# Fitting a nanobody to a peptidase domain

How does a binder cover greasy side chains when charged ones lie right beside them? This site on a Peptidase S24/S26A/S26B/S26C domain-containing protein mixes leucines and aromatic rings, which favor burial, with arginines and a lysine, which need water or a polar partner.

Target sequence: MPHLGFAVVRGRSMEPTLHEGDWLLVAFGARPRIGRLAVVRLPDGEQGPRPLSVKRVTGRDPKTRQGWWVERDNPREGIDSWHVGALSDDDIEGLVLKRVPTALLRRWPRLTRPTA

Starting nanobody: EVQLVESGGGLVKPGGSLRLSCAASGRTFSTYVMAWFRQAPGKEREFVSAILPDGSTVYADSVKGRFTISRDNAKNSLYLQMNSLRAEDTAVYYCAAYDPGDPGPYGRAKSYWGQGTLVTVSS

Backbone model:
Amino acid sequence: MPHLGFAVVRGRSMEPTLHEGDWLLVAFGARPRIGRLAVVRLPDGEQGPRPLSVKRVTGRDPKTRQGWWVERDNPREGIDSWHVGALSDDDIEGLVLKRVPTALLRRWPRLTRPTA
Amino acid sequence: EVQLVESGGGLVKPGGSLRLSCAASGRTFSTYVMAWFRQAPGKEREFVSAILPDGSTVYADSVKGRFTISRDNAKNSLYLQMNSLRAEDTAVYYCAAYDPGDPGPYGRAKSYWGQGTLVTVSS
């Protein structure tokens, strides 16, 4: 069941679209949409599970036409489907709805930052 | 705790309009992110629209330009104006509230849901 929540951008893989520390309103459990940003789970790295990340859904796997192809907006930082392949539906954690306006964040005094 | 009750659903012809309401009881309505979701028969519940405390809004692509979300903090009420209705808009519509200042034990804010109101768009 979809639900609303927040994610905080870490790293620079989505620059200039998003910057480190941006807060995003996310519909967790919502289906991905081509052209839109999503919160995703990339395959495990050598040291185990990767943290959730934000990528742009750009289509399906160009070879198999299955799964979800996700890309970073910043070619100089991070990884995406060109490194790890297409993602499954279960790897899409949520659809990014909107970047939260900075002025609104100042009005929410008890927002807890995720641990790094 | 917040209780949410939707109303305004019904039968309407394609091209028609309908306005849904959601009455909230409890504290701090003005600080919540409020949203509408819907669930058509045999399909998963899907996001429709949300409105943040500052009045900024977001819409699913399928409803943008046809639906308008609004809130009245004085009346603790959320609204969804639905115009140019289509058969594919037939669903149970749910009001949801999300309190960003009350993260749960796993770092997620608690969500509250209504029981839903049925909208049928049919000739």

Numbering runs sequentially along each chain, without an antibody scheme. Initially, the binder's CDR2 meets target L97 and L104, its CDR3 lies against the target strand from H3 to F6, and all three CDRs touch target W108. All structures and binding changes here are computed, and none is confirmed by measurement.

Each candidate makes one substitution in the reference, the best design so far.

## V58Y

Problem: Can V58Y be regarded as beneficial for engaging the target?

Solution: No, it is predicted to be highly detrimental. Binder V58 in CDR2 rests against target L97, whereas the tyrosine candidate has no reliable bound arrangement. The ring may be too large for this spot.

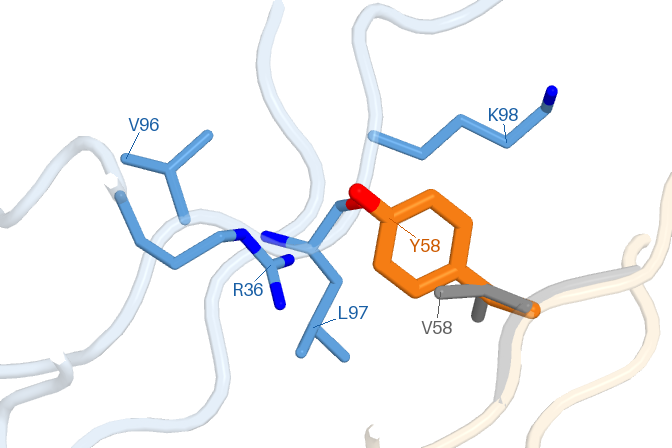
V58Y overlaid on the earlier pose, with the old side chain gray, the new one orange, and target R36, V96, L97 and K98 blue. Throughout, dashed lines are the polar contacts of just the one model drawn; a bond that most other predictions lack is treated as absent in the text.

## P103A

Problem: Where does P103A stand relative to the reference?

Solution: Ahead in predicted binding, so it becomes the reference. Binder P103 in CDR3 only grazes target T112, and alanine makes no lasting contact. Elsewhere, binder T31 gains a backbone hydrogen bond to target W108. The benefit may be indirect, with the loop settling differently once proline's ring stops restraining it.

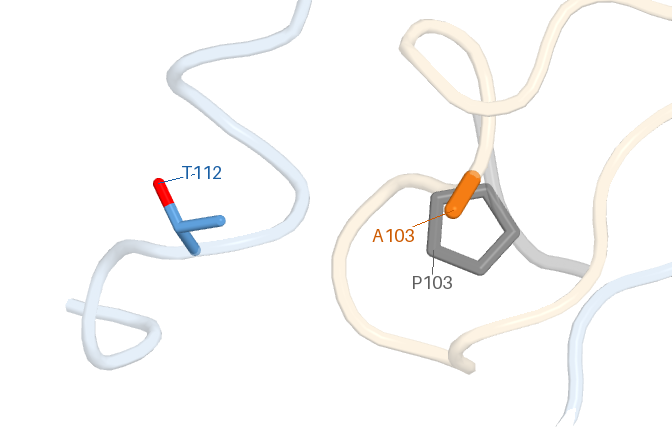
P103A with target T112.

## L52D

Problem: Is L52D worth synthesizing for tighter binding?

Solution: No, it is predicted to bind far worse. Binder L52 in CDR2 nestles against target K98 and L104, and aspartate yields no convincing complex. Burying a carboxylate against hydrocarbon is probably too costly, even near a lysine.

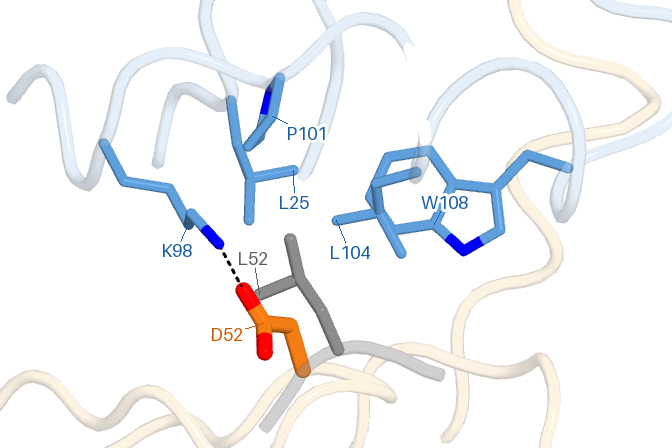
L52D with target K98, L104 and W108.

## L52N

Problem: Briefly, what does L52N do to binding?

Solution: It severely impairs predicted binding. Leucine's packing with target K98 and L104 gives way to an uncertain placement of the binder. Asparagine is neutral, so charge alone seems not to be the trouble here.

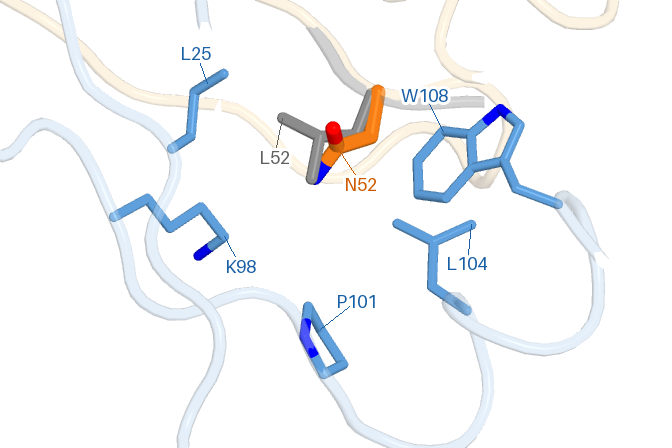
L52N overlaid on the earlier pose, with target K98, L104 and W108.

## L52F

Problem: What would you expect from L52F?

Solution: Expect much weaker binding. Phenylalanine is hydrophobic, yet it too gives no dependable pose. Together, these substitutions suggest that the space beside target K98 and L104 needs leucine's shape as well as its greasiness.

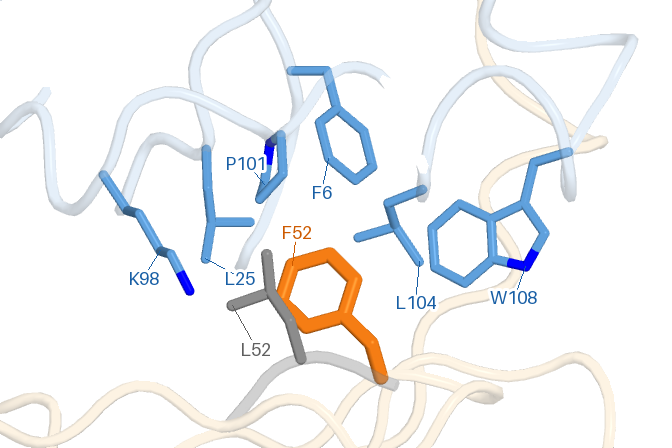
L52F with target L25, K98, L104 and W108.

## P100K

Problem: Does P100K benefit target engagement?

Solution: No, the predicted harm is large. Binder P100 in CDR3 lies against target F6 and W108. Lysine instead reaches target V8 and W23 and hydrogen bonds to the G21 backbone. The binder shifts, separating its T31, L52 and D61 from target W108, L104 and R36, respectively. Proline's compact ring probably helps seat the whole interface.

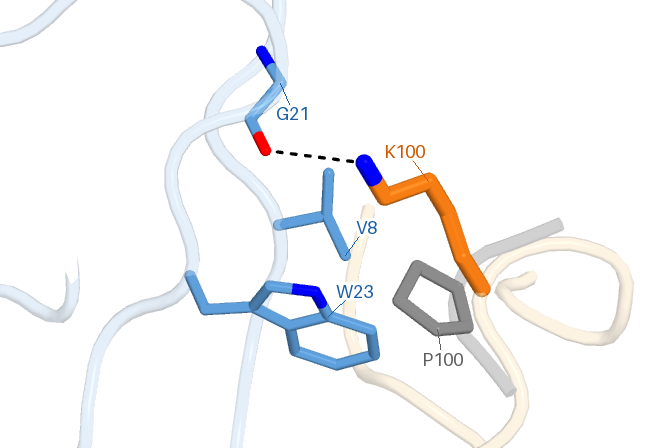
P100K with target V8, G21 and W23, the old binder overlaid on the new pose.

## G101Y

Problem: Where does G101Y rank against the reference?

Solution: Far behind in predicted binding. Binder G101 in CDR3 brushes target W108 and R110. Tyrosine leans on target P109, and binder A109 picks up target F6. Added contacts do not explain a loss, but the loop may need glycine's backbone freedom.

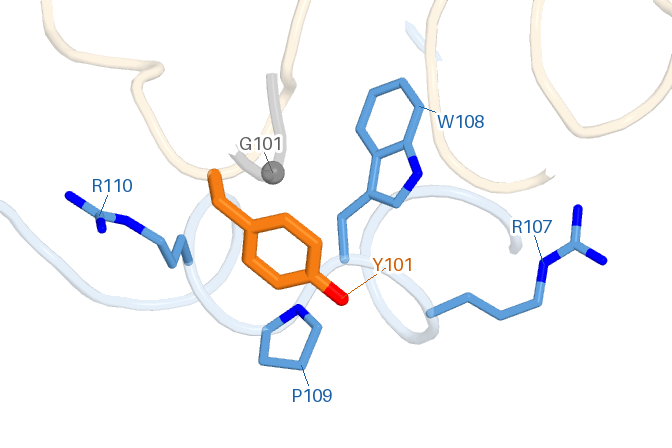
G101Y with target R107, W108, P109 and R110.

## G101F

Problem: Is G101F worth making for higher affinity?

Solution: No, it is expected to bind worse. Phenylalanine trades glycine's glancing contacts for packing against target R113, while binder T31 loses its hydrogen bond to target W108. Again, a large side chain may disturb the loop.

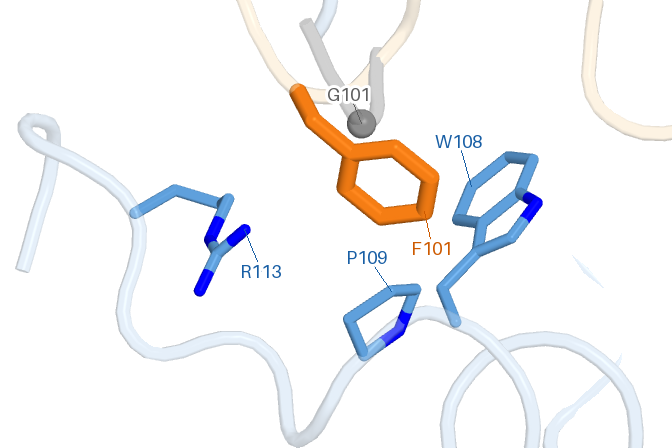
G101F with target W108, P109 and R113.

## Y98W

Problem: In brief, how does Y98W affect binding?

Solution: No appreciable effect is predicted, so tyrosine stays. Binder Y98 in CDR3 covers target L4, G5 and F6 and hydrogen bonds to the F6 backbone. Tryptophan keeps the packing and adds target L25 but loses the bond, plausibly an even trade.

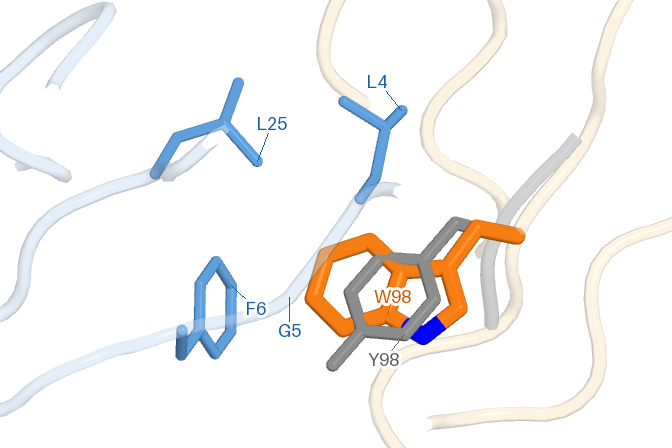
Y98W with target L4, G5, F6 and L25.

## G101R

Problem: What should we expect if G101R is tested?

Solution: Expect weaker binding. Where glycine skims target W108 and R110, arginine merely skims T112, although binder A103 gains contact with target F6. With aromatic and charged replacements both falling behind, glycine's small size or flexibility probably matters.

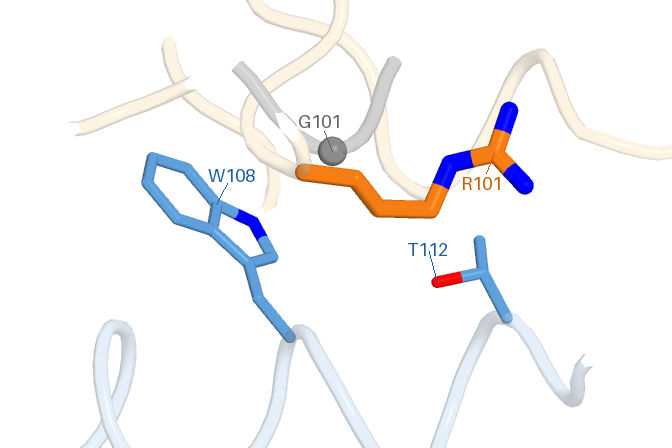
G101R with target W108 and T112.

## S56M

Problem: Can S56M be counted as beneficial?

Solution: No, it is strongly detrimental to predicted binding. Binder S56 in CDR2 hardly reaches target K98. Methionine presses against target K98 and P101, while binder L52 loses contact with that lysine. A long nonpolar chain may be a poor partner for the lysine's charge.

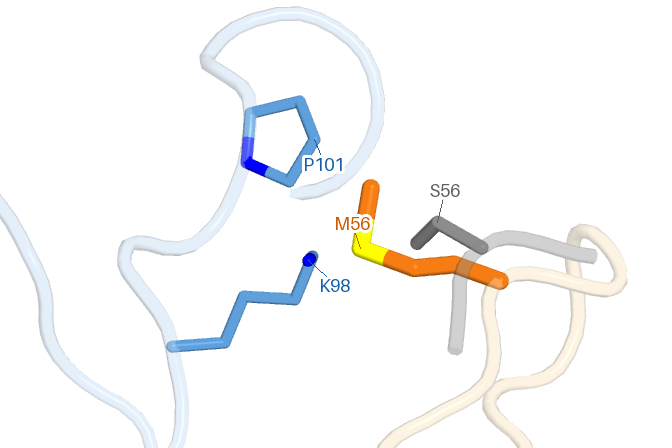
S56M with target K98 and P101.

## D54M

Problem: How does D54M compare with the reference?

Solution: It falls far behind in modelled binding. Binder D54 in CDR2 sits against target helix residue L104. Methionine keeps that contact and adds target R107. Binder D99 gains a salt bridge to target R110, while binder L52 leaves target K98. These exchanges do not readily explain so large a drop.

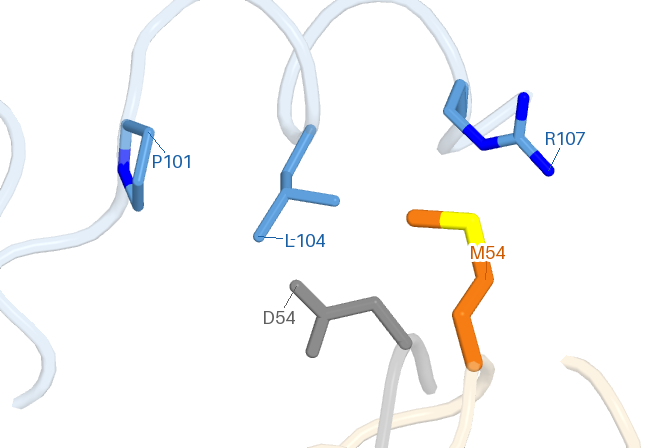
D54M with target P101, L104 and R107.

## D54G

Problem: Does D54G merit synthesis if tighter binding is the goal?

Solution: No, much weaker binding is predicted. Glycine retains only a trace of aspartate's contact with target L104, and binder L52 again parts from target K98. Removing the side chain may both sacrifice packing and loosen CDR2.

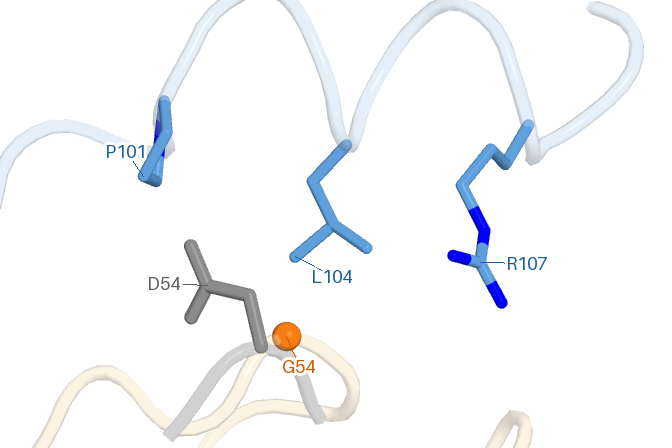
D54G with target P101, L104 and R107.

## D54Q

Problem: In short, what does D54Q mean for binding?

Solution: It sharply impairs predicted binding. Glutamine still meets target L104, and binder S56 replaces L52 against target K98. Polarity and packing seem insufficient. Aspartate's short reach or negative charge may suit this basic neighborhood, though it shows no salt bridge.

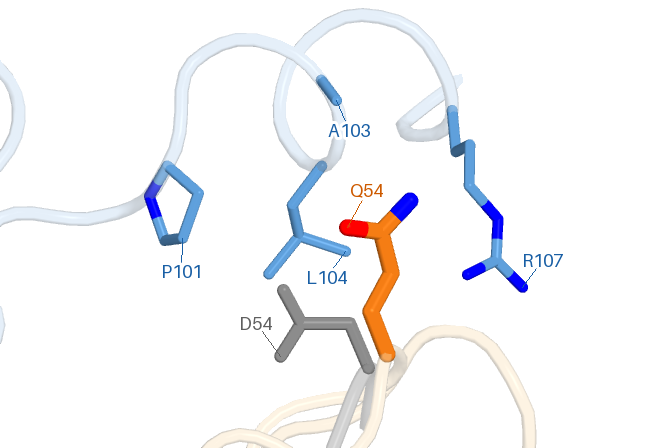
D54Q with target P101, A103, L104 and R107.

## G104A

Problem: What would you anticipate from G104A?

Solution: Expect roughly unchanged binding, so glycine stays. Binder G104 in CDR3 has no stable target contact, and alanine only brushes target F6, W23 and T112. Binder Y106 gains packing with target F28 and binder A109 a backbone hydrogen bond with target L4, while binder L52 loses target K98. These changes apparently bring no net gain.

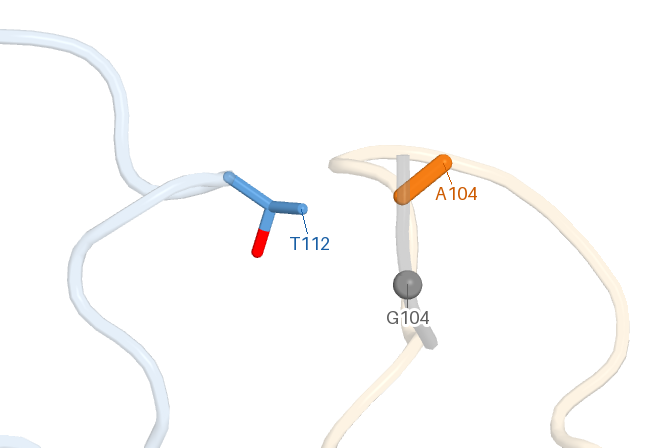
G104A with target T112, the old binder overlaid on the new pose.

## S56D

Problem: Is S56D beneficial for engaging the target?

Solution: Yes, predicted binding improves, and it joins P103A in the reference. Serine's faint touch on target K98 becomes packing plus a salt bridge. Binder S111 also gains a hydrogen bond to the target L4 backbone. Charge pairing is the likely benefit, and one methionine cannot offer. Binder L52 loses target K98 here too, so that loss alone is unlikely to explain earlier setbacks.

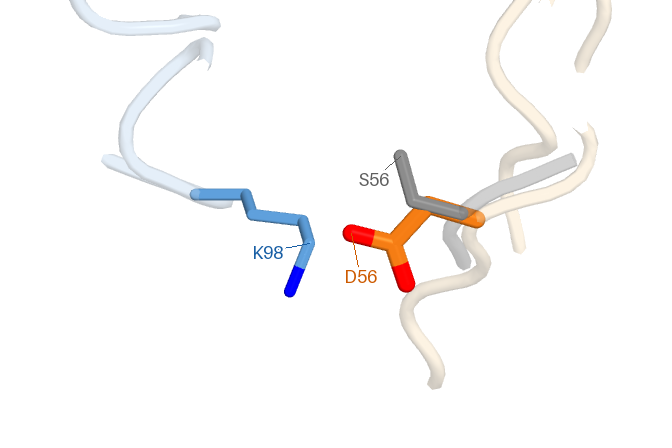
S56D with target K98.

## D54Y

Problem: Where does D54Y stand against the reference?

Solution: Far behind in computed binding. Tyrosine keeps aspartate's contact with target L104 and adds packing and a hydrogen bond with target R107. However, the binder moves and its D56 loses the salt bridge to target K98. Like the other replacements, tyrosine may lack the size and charge that fit here.

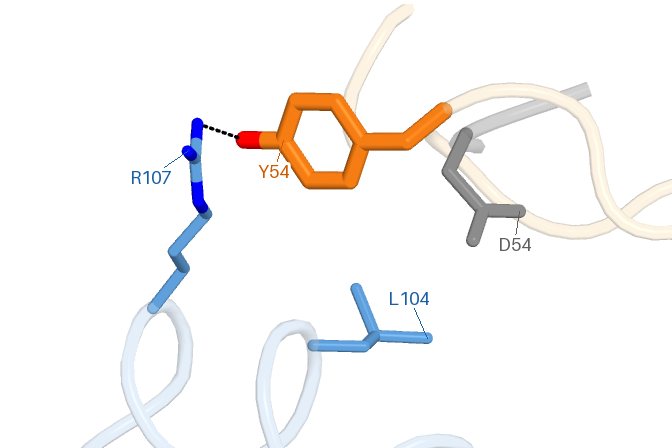
D54Y with target L104 and R107.

## A50W

Problem: Is A50W worth synthesizing for a tighter complex?

Solution: No, it is predicted to bind much worse. Binder A50 in CDR2 lightly touches target L25, and tryptophan leaves no trustworthy pose. A light contact need not mean spare room, and the bulky indole probably crowds the interface.

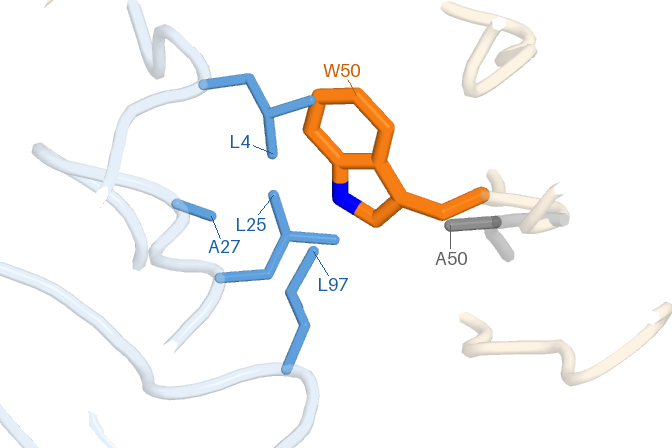
A50W with target L4, L25, A27 and L97.

## Y98T

Problem: Briefly, how does binding fare with Y98T?

Solution: Predicted binding is impaired. Threonine keeps target L4 but gives up tyrosine's contacts with G5 and F6, including the hydrogen bond. The binder shifts, its A103 meets target F6, and its S111 loses the bond to target L4. Since tryptophan is tolerated, spanning this strand seems to take a broad ring.

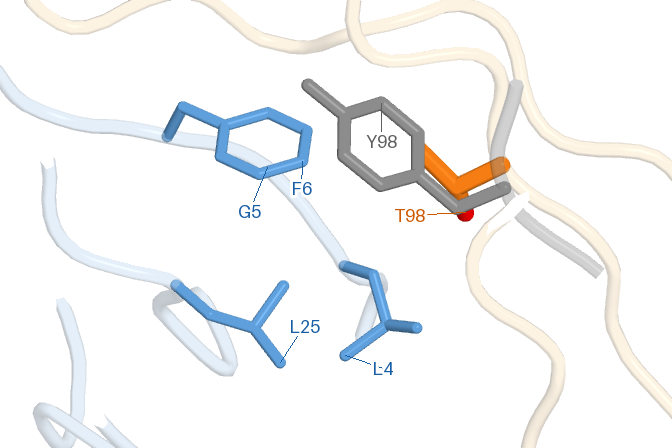
Y98T with target L4, G5, F6 and L25.

## The resulting design

Final sequence: EVQLVESGGGLVKPGGSLRLSCAASGRTFSTYVMAWFRQAPGKEREFVSAILPDGDTVYADSVKGRFTISRDNAKNSLYLQMNSLRAEDTAVYYCAAYDPGDAGPYGRAKSYWGQGTLVTVSS

The best design carries P103A and S56D. It is predicted to bind far better than the starting nanobody, with moderate confidence in the modelled interface.

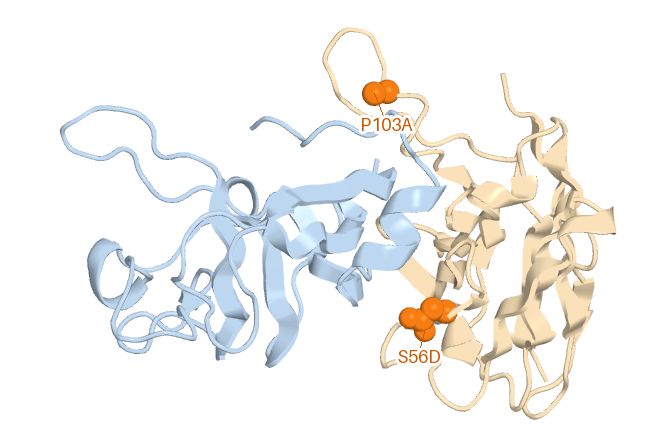
The final complex, with the target pale blue, the binder pale orange, and the P103A and S56D side chains as orange spheres.

## What this target wants

The predictions favor a closely fitted hydrophobic center. Binder L52 and P53 cover target L104, while binder V33, P53 and P100 surround target W108. An aromatic residue at binder position 98 spans target L4 to F6, and binder F47 and V58 meet target L97. The binder's framework residues F37, R45 and W113 cover the target's N-terminus.

Around that center, the predictions favor acidic partners for basic residues: binder D56, E44 and D61 pair with target K98, R31 and R36, respectively, although only D56 is tested by substitution. In the binder's loops, they favor keeping D54 and G101 and using alanine over proline at 103.

They argue against bulky rings at binder positions 50, 52 and 58, polar residues at 52, methionine at 56, threonine at 98 and lysine at 100. On this surface, extra contacts alone are a poor guide to predicted binding, and matching shape and charge appears to count for more.